The target is a fungal N-terminal domain-containing protein from Fusarium.

Target sequence: MGCLSVAASCIAVIQAVDQTYKVISQFVRDCKEAKSDLASVSQELTTLTRTLTQLKDLVPDGSNFADSDLTNNTKRDIREIISSCLTVANDVNDVLSSYEGKLTALSWATKGKRKVATSKMLLETNRRALSLAVDTIALATAQHIKQDTSNILDDTTQMRGDIHHLVAKIRNLEEMVAEKDPNDPRTYMLMR

Starting minibinder sequence: MTVEELYAELDEIYDEAKAARRKIRATPPDTPEGRRRFRRLQALKDEWSLAGRRFQRRLRRER

In silico complex, binder last:
Amino acid sequence: MGCLSVAASCIAVIQAVDQTYKVISQFVRDCKEAKSDLASVSQELTTLTRTLTQLKDLVPDGSNFADSDLTNNTKRDIREIISSCLTVANDVNDVLSSYEGKLTALSWATKGKRKVATSKMLLETNRRALSLAVDTIALATAQHIKQDTSNILDDTTQMRGDIHHLVAKIRNLEEMVAEKDPNDPRTYMLMR
Amino acid sequence: MTVEELYAELDEIYDEAKAARRKIRATPPDTPEGRRRFRRLQALKDEWSLAGRRFQRRLRRER
């Protein structure tokens, strides 16, 4: 368990997203009635992956003008948002796993549907917070607004390496999902 | 405030932030207007964080 950096937090969230995709894919195959109800959760997970990729693209390998007002508080805020996304993704995984082998249309309609809808709202809220944080960093750079880069530069170098690795893992996940179920809409969304 | 009202508040703040983003992109860098518009976006991000924490606490209570 090393120290948590922004890049390490991204890896943890993507691992949780991967587990959640696997559970949702199995759930959809076993219970067709739930497919449309889960479509919006699958869309938020896809959007979350894209937002994490945008954060990766902001790692300043192409921006030497990294002087900005960004502070350690901003890095802590991003870490907190990513940790919250991980918690929500794990909650979705836990809900779907709790029905493993016992799922019926009745248990979904009474309890599972509401819990998944709650998790979707939480996931969307945290994903939007991450998008705002990413936008703030990108616009500070574009506006040449000075930021404190001392601690950020060290984290950014490690984060760039870890995010590159993370993108490779996402691509491998997309290929594995495509091989198992090439007609899965989430597979097509991830390939885009 | 209800869950729906808190969620609607979040949507409003997000839409304002998207508009603020567009205004900053239309502003040349190194200008007082660009800096002022950037501070507005930062304020909206902070407002989002506060409203988001209230929303999440309410949802967790209702689980």
């Amino acid at each position: 368990m090393g120290c948590l950096s922004v890049a390490a937090s991204c890896i943890a969230v993507i691992q949780a997203v991967d587990q959640t995709y696997k559970v949702i894919s199995q759930f959809v195959r076993d219970c067709k009635e739930a497919k449309s109800d889960l479509a919006s959760v699958s869309q938020e997970l896809t959007t979350l992956t894209r937002t994490l990729t945008q954060l990766k693209d902001l790692v300043p390998d192409g921006s030497n003008f990294a002087d900005s007002d960004l502070t350690n508080n901003t890095k802590r805020d991003i870490r907190e948002i990513i940790s919250s996304c991980l918690t929500v993704a794990n909650d979705v995984n836990d809900v779907l796993s709790s029905y493993e082998g016992k799922l019926t249309a009745l248990s979904w309609a009474t309890k599972g549907k509401r819990k998944v809808a709650t998790s979707k709202m939480l996931l969307e809220t945290n994903r939007r917070a991450l998008s705002l944080a990413v936008d703030t960093i990108a616009l500070a750079t574009a506006q040449h607004i000075k930021q404190d880069t001392s601690n950020i530069l060290d984290d950014t170098t490690q984060m760039r390496g870890d995010i590159h690795h993370l993108v490779a893992k996402i691509r491998n996940l997309e290929e594995m999902v495509a091989e198992k179920d090439p007609n899965d809409p989430r597979t097509y969304m991830l390939m885009r | 405030m209800t869950v729906e009202e808190l969620y609607a508040e979040l949507d409003e703040i997000y839409d304002e932030a998207k508009a603020a983003r567009r205004k900053i992109r239309a502003t040349p860098p190194d200008t007082p207007e660009g800096r002022r518009r950037f501070r507005r976006l930062q304020a909206l991000k902070d407002e989002w964080s506060l409203a988001g924490r209230r929303f999440q606490r309410r949802l967790r209570r209702e689980r």

All structures and binding outcomes described here come from computational prediction, not from measurement.

The first step, G52→N in the binder's second helix, leaves predicted binding essentially unchanged. Glycine only grazes the target's T125, whereas asparagine hydrogen-bonds to it. Binder Y7 and Q56 also pick up contacts with T125, and binder R63 forms a salt bridge to target D91. These additions bring no net gain, perhaps because polar groups must give up water to pair with each other. The starting design remains the current lead.

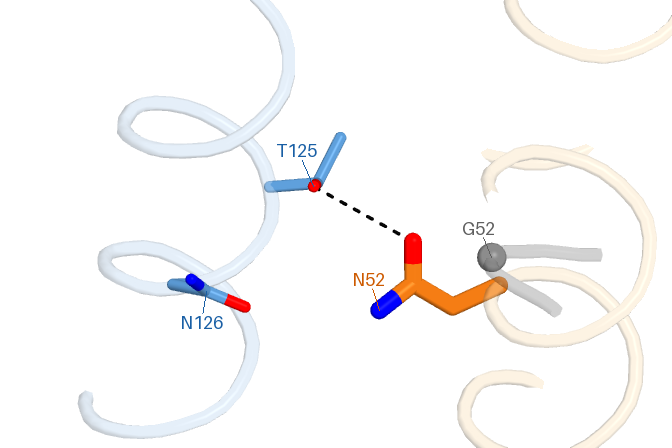
G52→N beside target T125 and N126, with the old side chain in gray, the new one in orange and target residues in blue. Dashes in these pictures mark polar contacts in a single prediction; the description keeps to bonds found in a majority of the models.

Next, P29→L, in the loop between the binder's helices, is favored by the calculation. Proline rests against the target's Q143 and H144. Leucine lies across L139, A142 and Q143 and makes a backbone hydrogen bond to Q143, while binder D30 comes against target K146. Binder I24 and T27 give up their own backbone bonds to Q143. The trade probably pays because leucine reaches a nonpolar patch that the compact proline ring does not. This becomes the current lead.

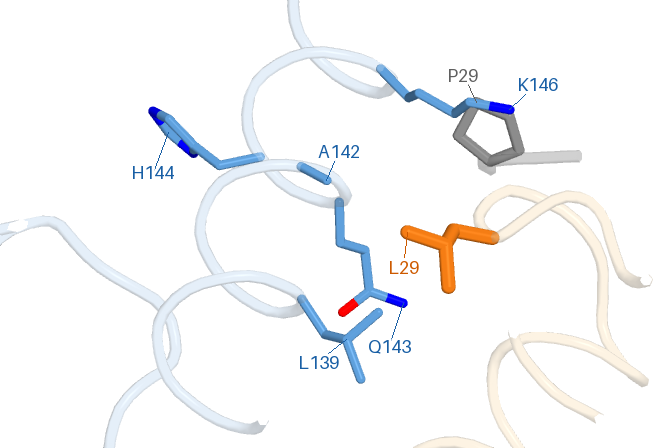
P29→L with target L139, A142, Q143, H144 and K146.

R58→E, in the second helix, gives a poorer predicted binder. Neither side chain makes a lasting contact with the target, so the contacts offer no explanation. Reversing the charge may affect the binder's own helix or its longer-range electrostatics. R58 stays.

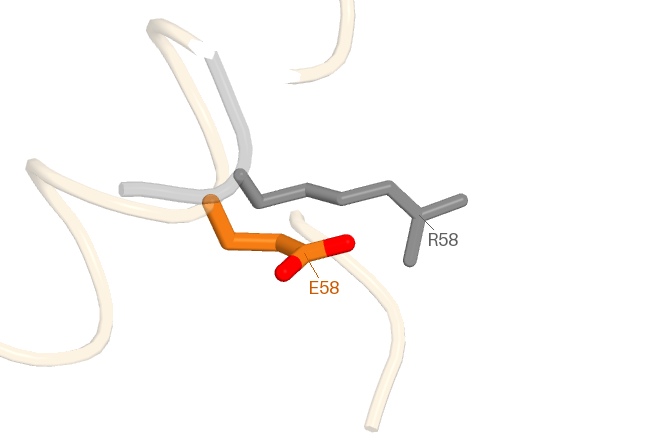
R58→E, with no target residue near enough to be drawn.

The calculation disfavors Q56→H, also in the second helix. Histidine keeps the glutamine's contact with target L122 and adds a hydrogen bond to T125, and binder S49 gains one to target D77. Nothing in these contacts accounts for the decline, although a rigid ring may fit here less comfortably than a flexible amide. The mutation is dropped.

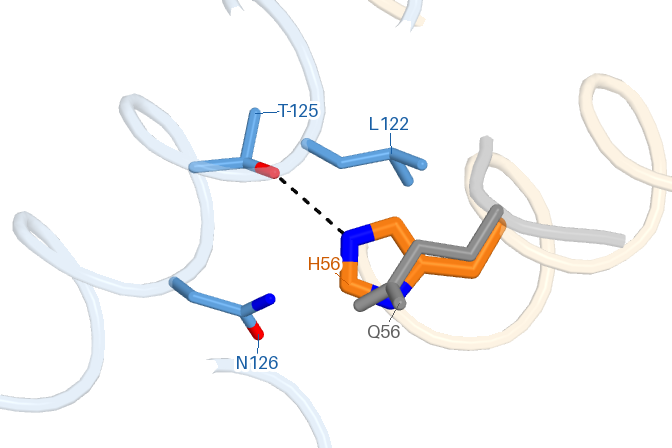
Q56→H near target L122, T125 and N126.

With Y14→T + R53→F, one mutation in each helix, the design is a much poorer predicted binder, and the model cannot place it reliably. In the current lead, Y14 lies against the target's R128 and L132, and R53 forms salt bridges with D77 and E80. Threonine is probably too short to cover the same surface, and phenylalanine cannot pair with carboxylates. Either loss could be responsible, and neither mutation is kept.

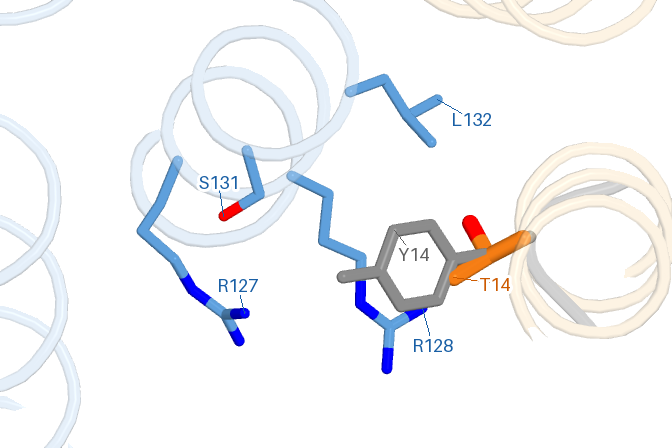
Y14→T, with the variant laid onto the earlier design's pose, beside target R127, R128, S131 and L132.

R21→V, in the first helix, is disfavored by the calculation. Arginine lies along target D135 and forms a salt bridge with it. Valine touches D135 and L139 but is short and uncharged, and the binder shifts. Binder K18 takes up contacts with target S131 and D135, but L29 loses target L139, D30 loses K146, and K45 loses its salt bridge to D77. Arginine's reach and charge may help seat the helix, and R21 is retained.

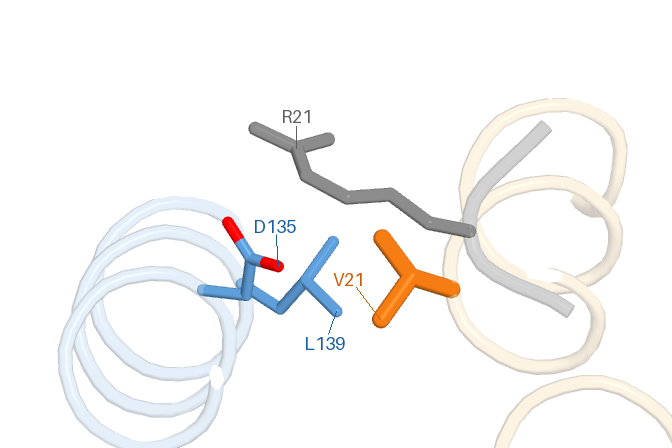
R21→V with target D135 and L139.

The pair L29→Q + F38→R is strongly disfavored by the calculation, which finds no trustworthy binding arrangement. In the current lead, loop residue L29 covers the target's L139, A142 and Q143, and F38 in the second helix covers T136, L139 and A140. Both mutations put polar groups against this largely nonpolar patch, a plausible cause of the failure, though their shares cannot be separated. Both are discarded.

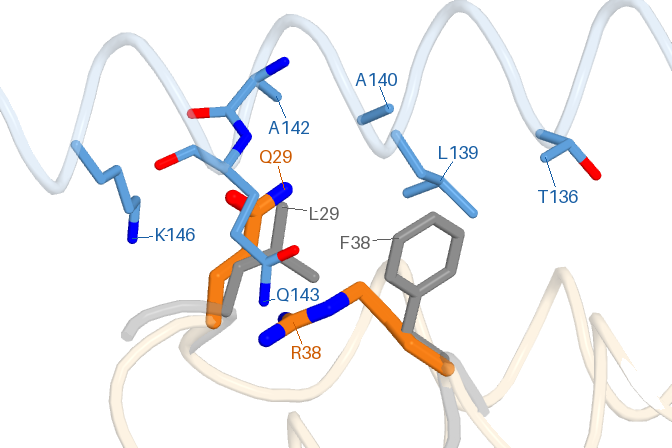
L29→Q + F38→R, with the variant laid onto the earlier design's pose, near target T136, L139, A140, A142, Q143 and K146.

Y14→Q + R35→Y makes a much poorer predicted binder. Glutamine still touches target R128 and hydrogen-bonds to it, but no longer covers L132. In the second helix, Y35 settles against target Q143, which the arginine only brushed, while binder L29 loses its backbone bond to that residue. Uncovering L132 and disturbing the loop are both possible causes. The current lead stands.

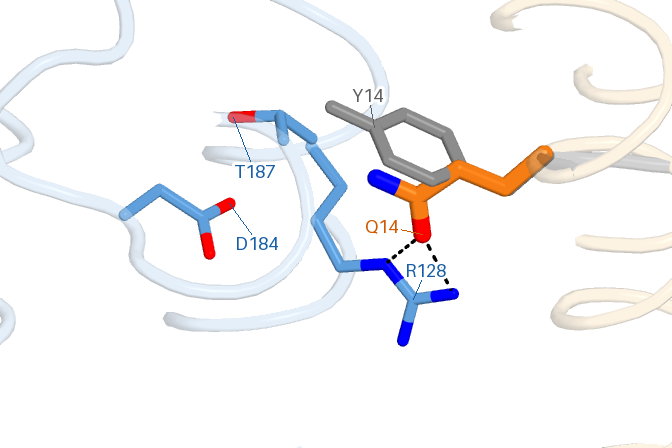
Y14→Q, with the old binder laid onto the new pose, shown with target R128, D184 and T187.

The calculation strongly disfavors L59→F, near the end of the second helix. Leucine fits against the target's T118, M121 and L122. Phenylalanine keeps T118 and L122 but loses M121, while binder F55 gains L122. Both side chains are hydrophobic, so the likely issue is shape: a broad, flat ring may not settle where the branched leucine does. L59 stays.

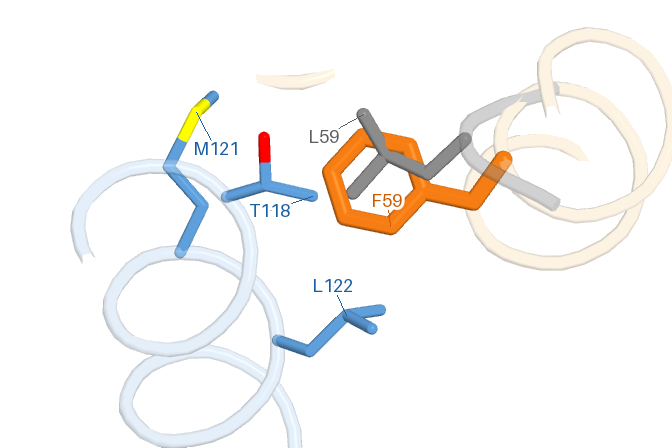
L59→F against target T118, M121 and L122.

R21→Q yields a much poorer predicted binder. Glutamine still touches target D135, but with a hydrogen bond in place of the salt bridge. As with valine, binder K18 pairs with D135 and binder L29 loses target L139. Both replacements are shorter and neutral, which suggests that arginine helps position this end of the binder, though the contacts do not show why glutamine fares worse than valine. It is not kept.

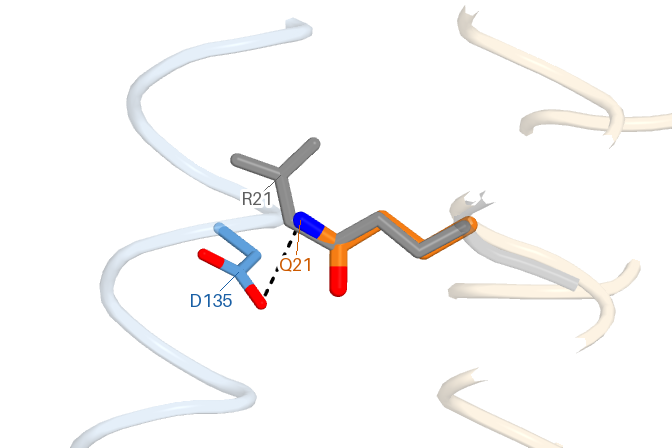
R21→Q beside target D135.

F55→R, in the second helix, is strongly disfavored by the calculation, and the binder's position becomes uncertain. The phenylalanine ring lies on the target's M121 and T125. Arginine would put a charge on that surface, probably stripping it of water without offering a partner in return. Phenylalanine is retained.

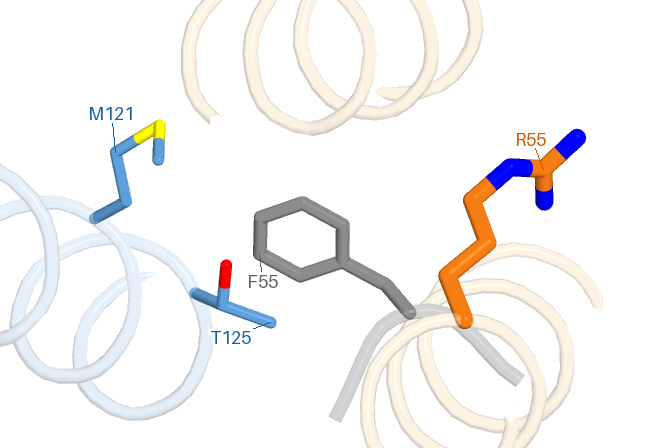
F55→R, with the variant laid onto the earlier design's pose, beside target M121 and T125.

On its own, Y14→E gives a poorer predicted binder. Glutamate forms a salt bridge with target R128 but gives up the ring's contact with L132. Binder K45 also loses L132, and L29 loses target L139; new contacts from binder S49 and R60 do not compensate. With this position isolated, the inference is that covering R128 and L132 together is worth more than matching the arginine's charge. Y14 stays.

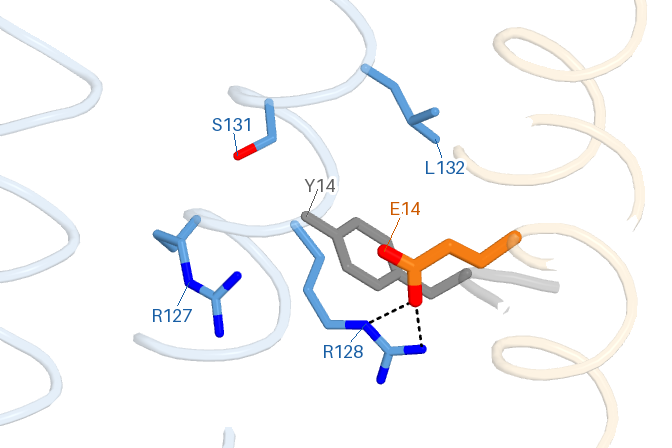
Y14→E with target R127, R128, S131 and L132.

A17→K, in the first helix, is disfavored by the calculation. Alanine just reaches target L132, whereas lysine finds no stable partner and the binder adopts a different pose. A long, charged side chain may simply not fit where the helix passes so close to a leucine. The current lead is unchanged.

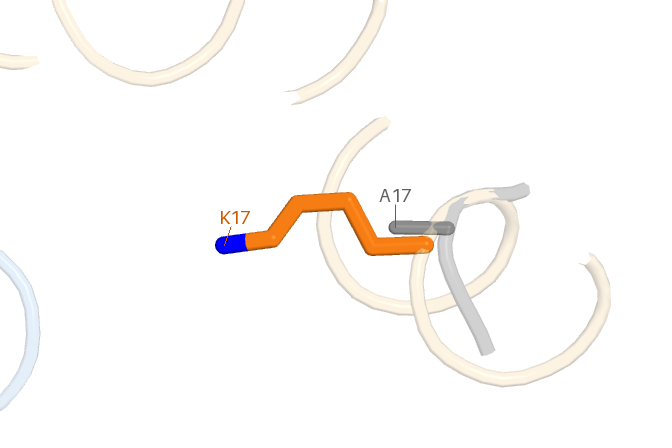
A17→K, with the old binder laid onto the new pose and no target residue close enough to be drawn.

D11→G + R63→S gives a better predicted binder. D11, in the first helix, loses its salt bridge to target R128, which glycine only skims. At the binder's C-terminus, R63 loses its salt bridge to target D91, and serine lightly touches T118. Meanwhile binder K18 gains a hydrogen bond to target S131 and a salt bridge to D135, and D30 leaves target K146. The smaller residues may let the helices settle differently, but the contacts do not clearly explain the gain, and neither mutation can be credited alone. Both enter the current lead.

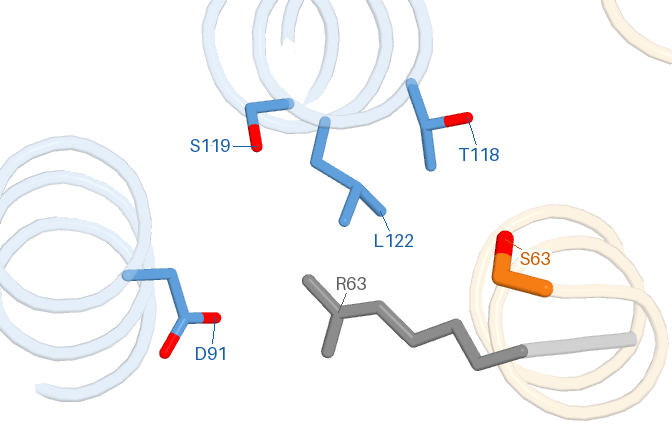
R63→S near target D91, T118, S119 and L122.

The calculation is essentially indifferent to E4→R, near the binder's N-terminus. Neither residue engages the target consistently. Binder R21 trades its salt bridge with target D135 for contact with L139 at no apparent cost, so arginine's value there may lie in its reach as much as in that ion pair. E4 stays.

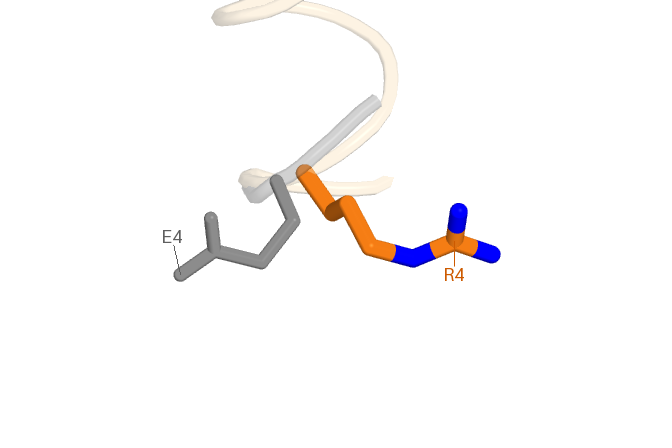
E4→R, with the old binder laid onto the new pose and no target residue within drawing range.

Y14→D + F55→M is a much poorer predicted binder, with no dependable placement on the target. The pair removes the rings that cover target R128 and L132 from the first helix and M121 and T125 from the second. Aspartate is short and charged, and methionine, although hydrophobic, lacks a flat face. The result fits the earlier losses at both positions but does not show whether methionine alone would be tolerated. Neither is carried forward.

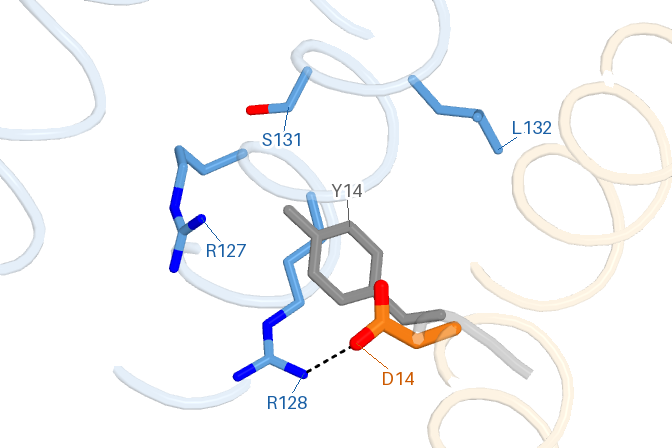
Y14→D with target R127, R128, S131 and L132.

The calculation favors W48→Y, in the middle of the second helix. Tyrosine touches the same target residues as tryptophan: T125, R128, A129 and L132. Binder K45 gains contact with target A133 and L59 with M121, while K45 loses its salt bridge to D77 and K18 loses its links to S131 and D135. The smaller ring may let the helix lie more snugly, making up for the lost polar contacts. This becomes the current lead.

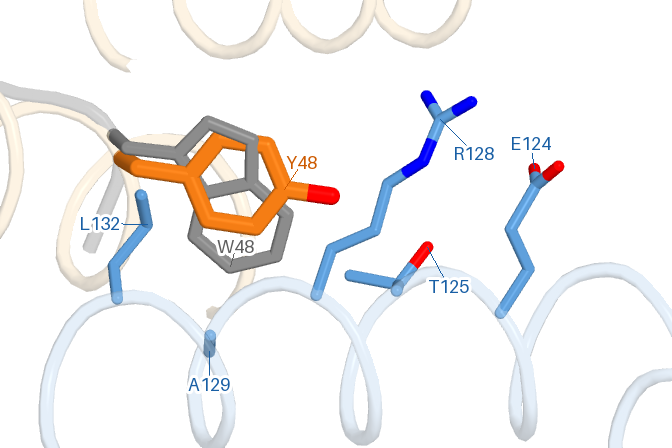
W48→Y among target E124, T125, R128, A129 and L132.

L41→Q, in the second helix, is about as good a predicted binder as the current lead. Leucine rests on target T136. Glutamine keeps that contact, reaches L139, and hydrogen-bonds to T136 and the backbone of L132, while binder K18 engages target S131, L132 and D135. The new bonds may only repay the cost of burying an amide, and L41 is retained.

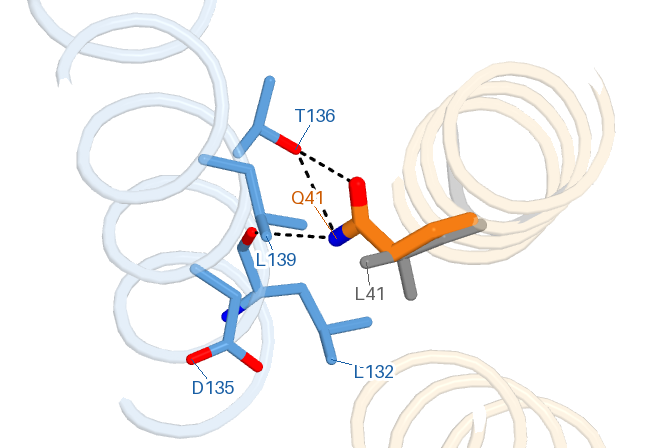
L41→Q with target L132, D135, T136 and L139.

The best design overall carries D11→G + P29→L + W48→Y + R63→S. It is a much better predicted binder than the starting design, and its interface is modelled with confidence.

Final sequence: MTVEELYAELGEIYDEAKAARRKIRATPLDTPEGRRRFRRLQALKDEYSLAGRRFQRRLRRES

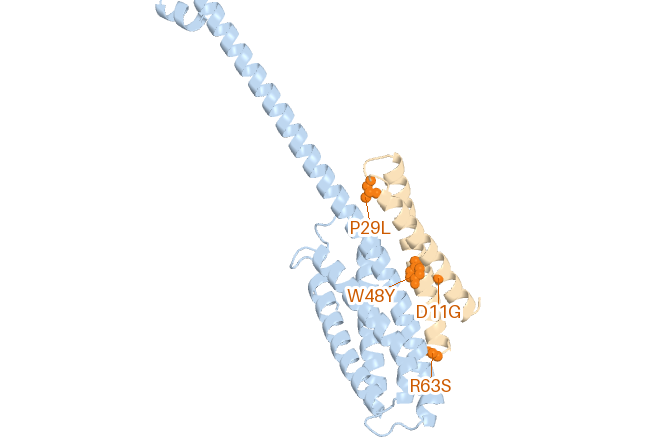
The final complex, with the target in pale blue, the binder in pale orange and the side chains that differ from the start as orange spheres.

For this target, the predictions favor well-fitted nonpolar cover along the helical face from T118 to Q143. At one end, binder L59 meets target T118, M121 and L122, with the aromatic F55 beside it on M121. In the middle, Y14 and Y48 cover target R128 and L132, with tyrosine preferred to tryptophan at 48 and the small A17 close by. At the other end, L29 and F38 share target L139. Around this core, the calculation prefers arginine at binder position 21, over target D135 and L139, and glutamine to histidine at 56. Binder R53 pairs with target D77 and E80, though it is never tested alone.

The predictions argue against polar replacements for Y14, a charge at binder position 55, lysine at 17, a ring at 59, shorter neutral residues at 21, glutamate at 58, and making 29 and 38 polar together. Extra hydrogen bonds bring no predicted gain in themselves, and some salt bridges can be given up, so the calculation appears to reward close fit to this face above added polar contacts.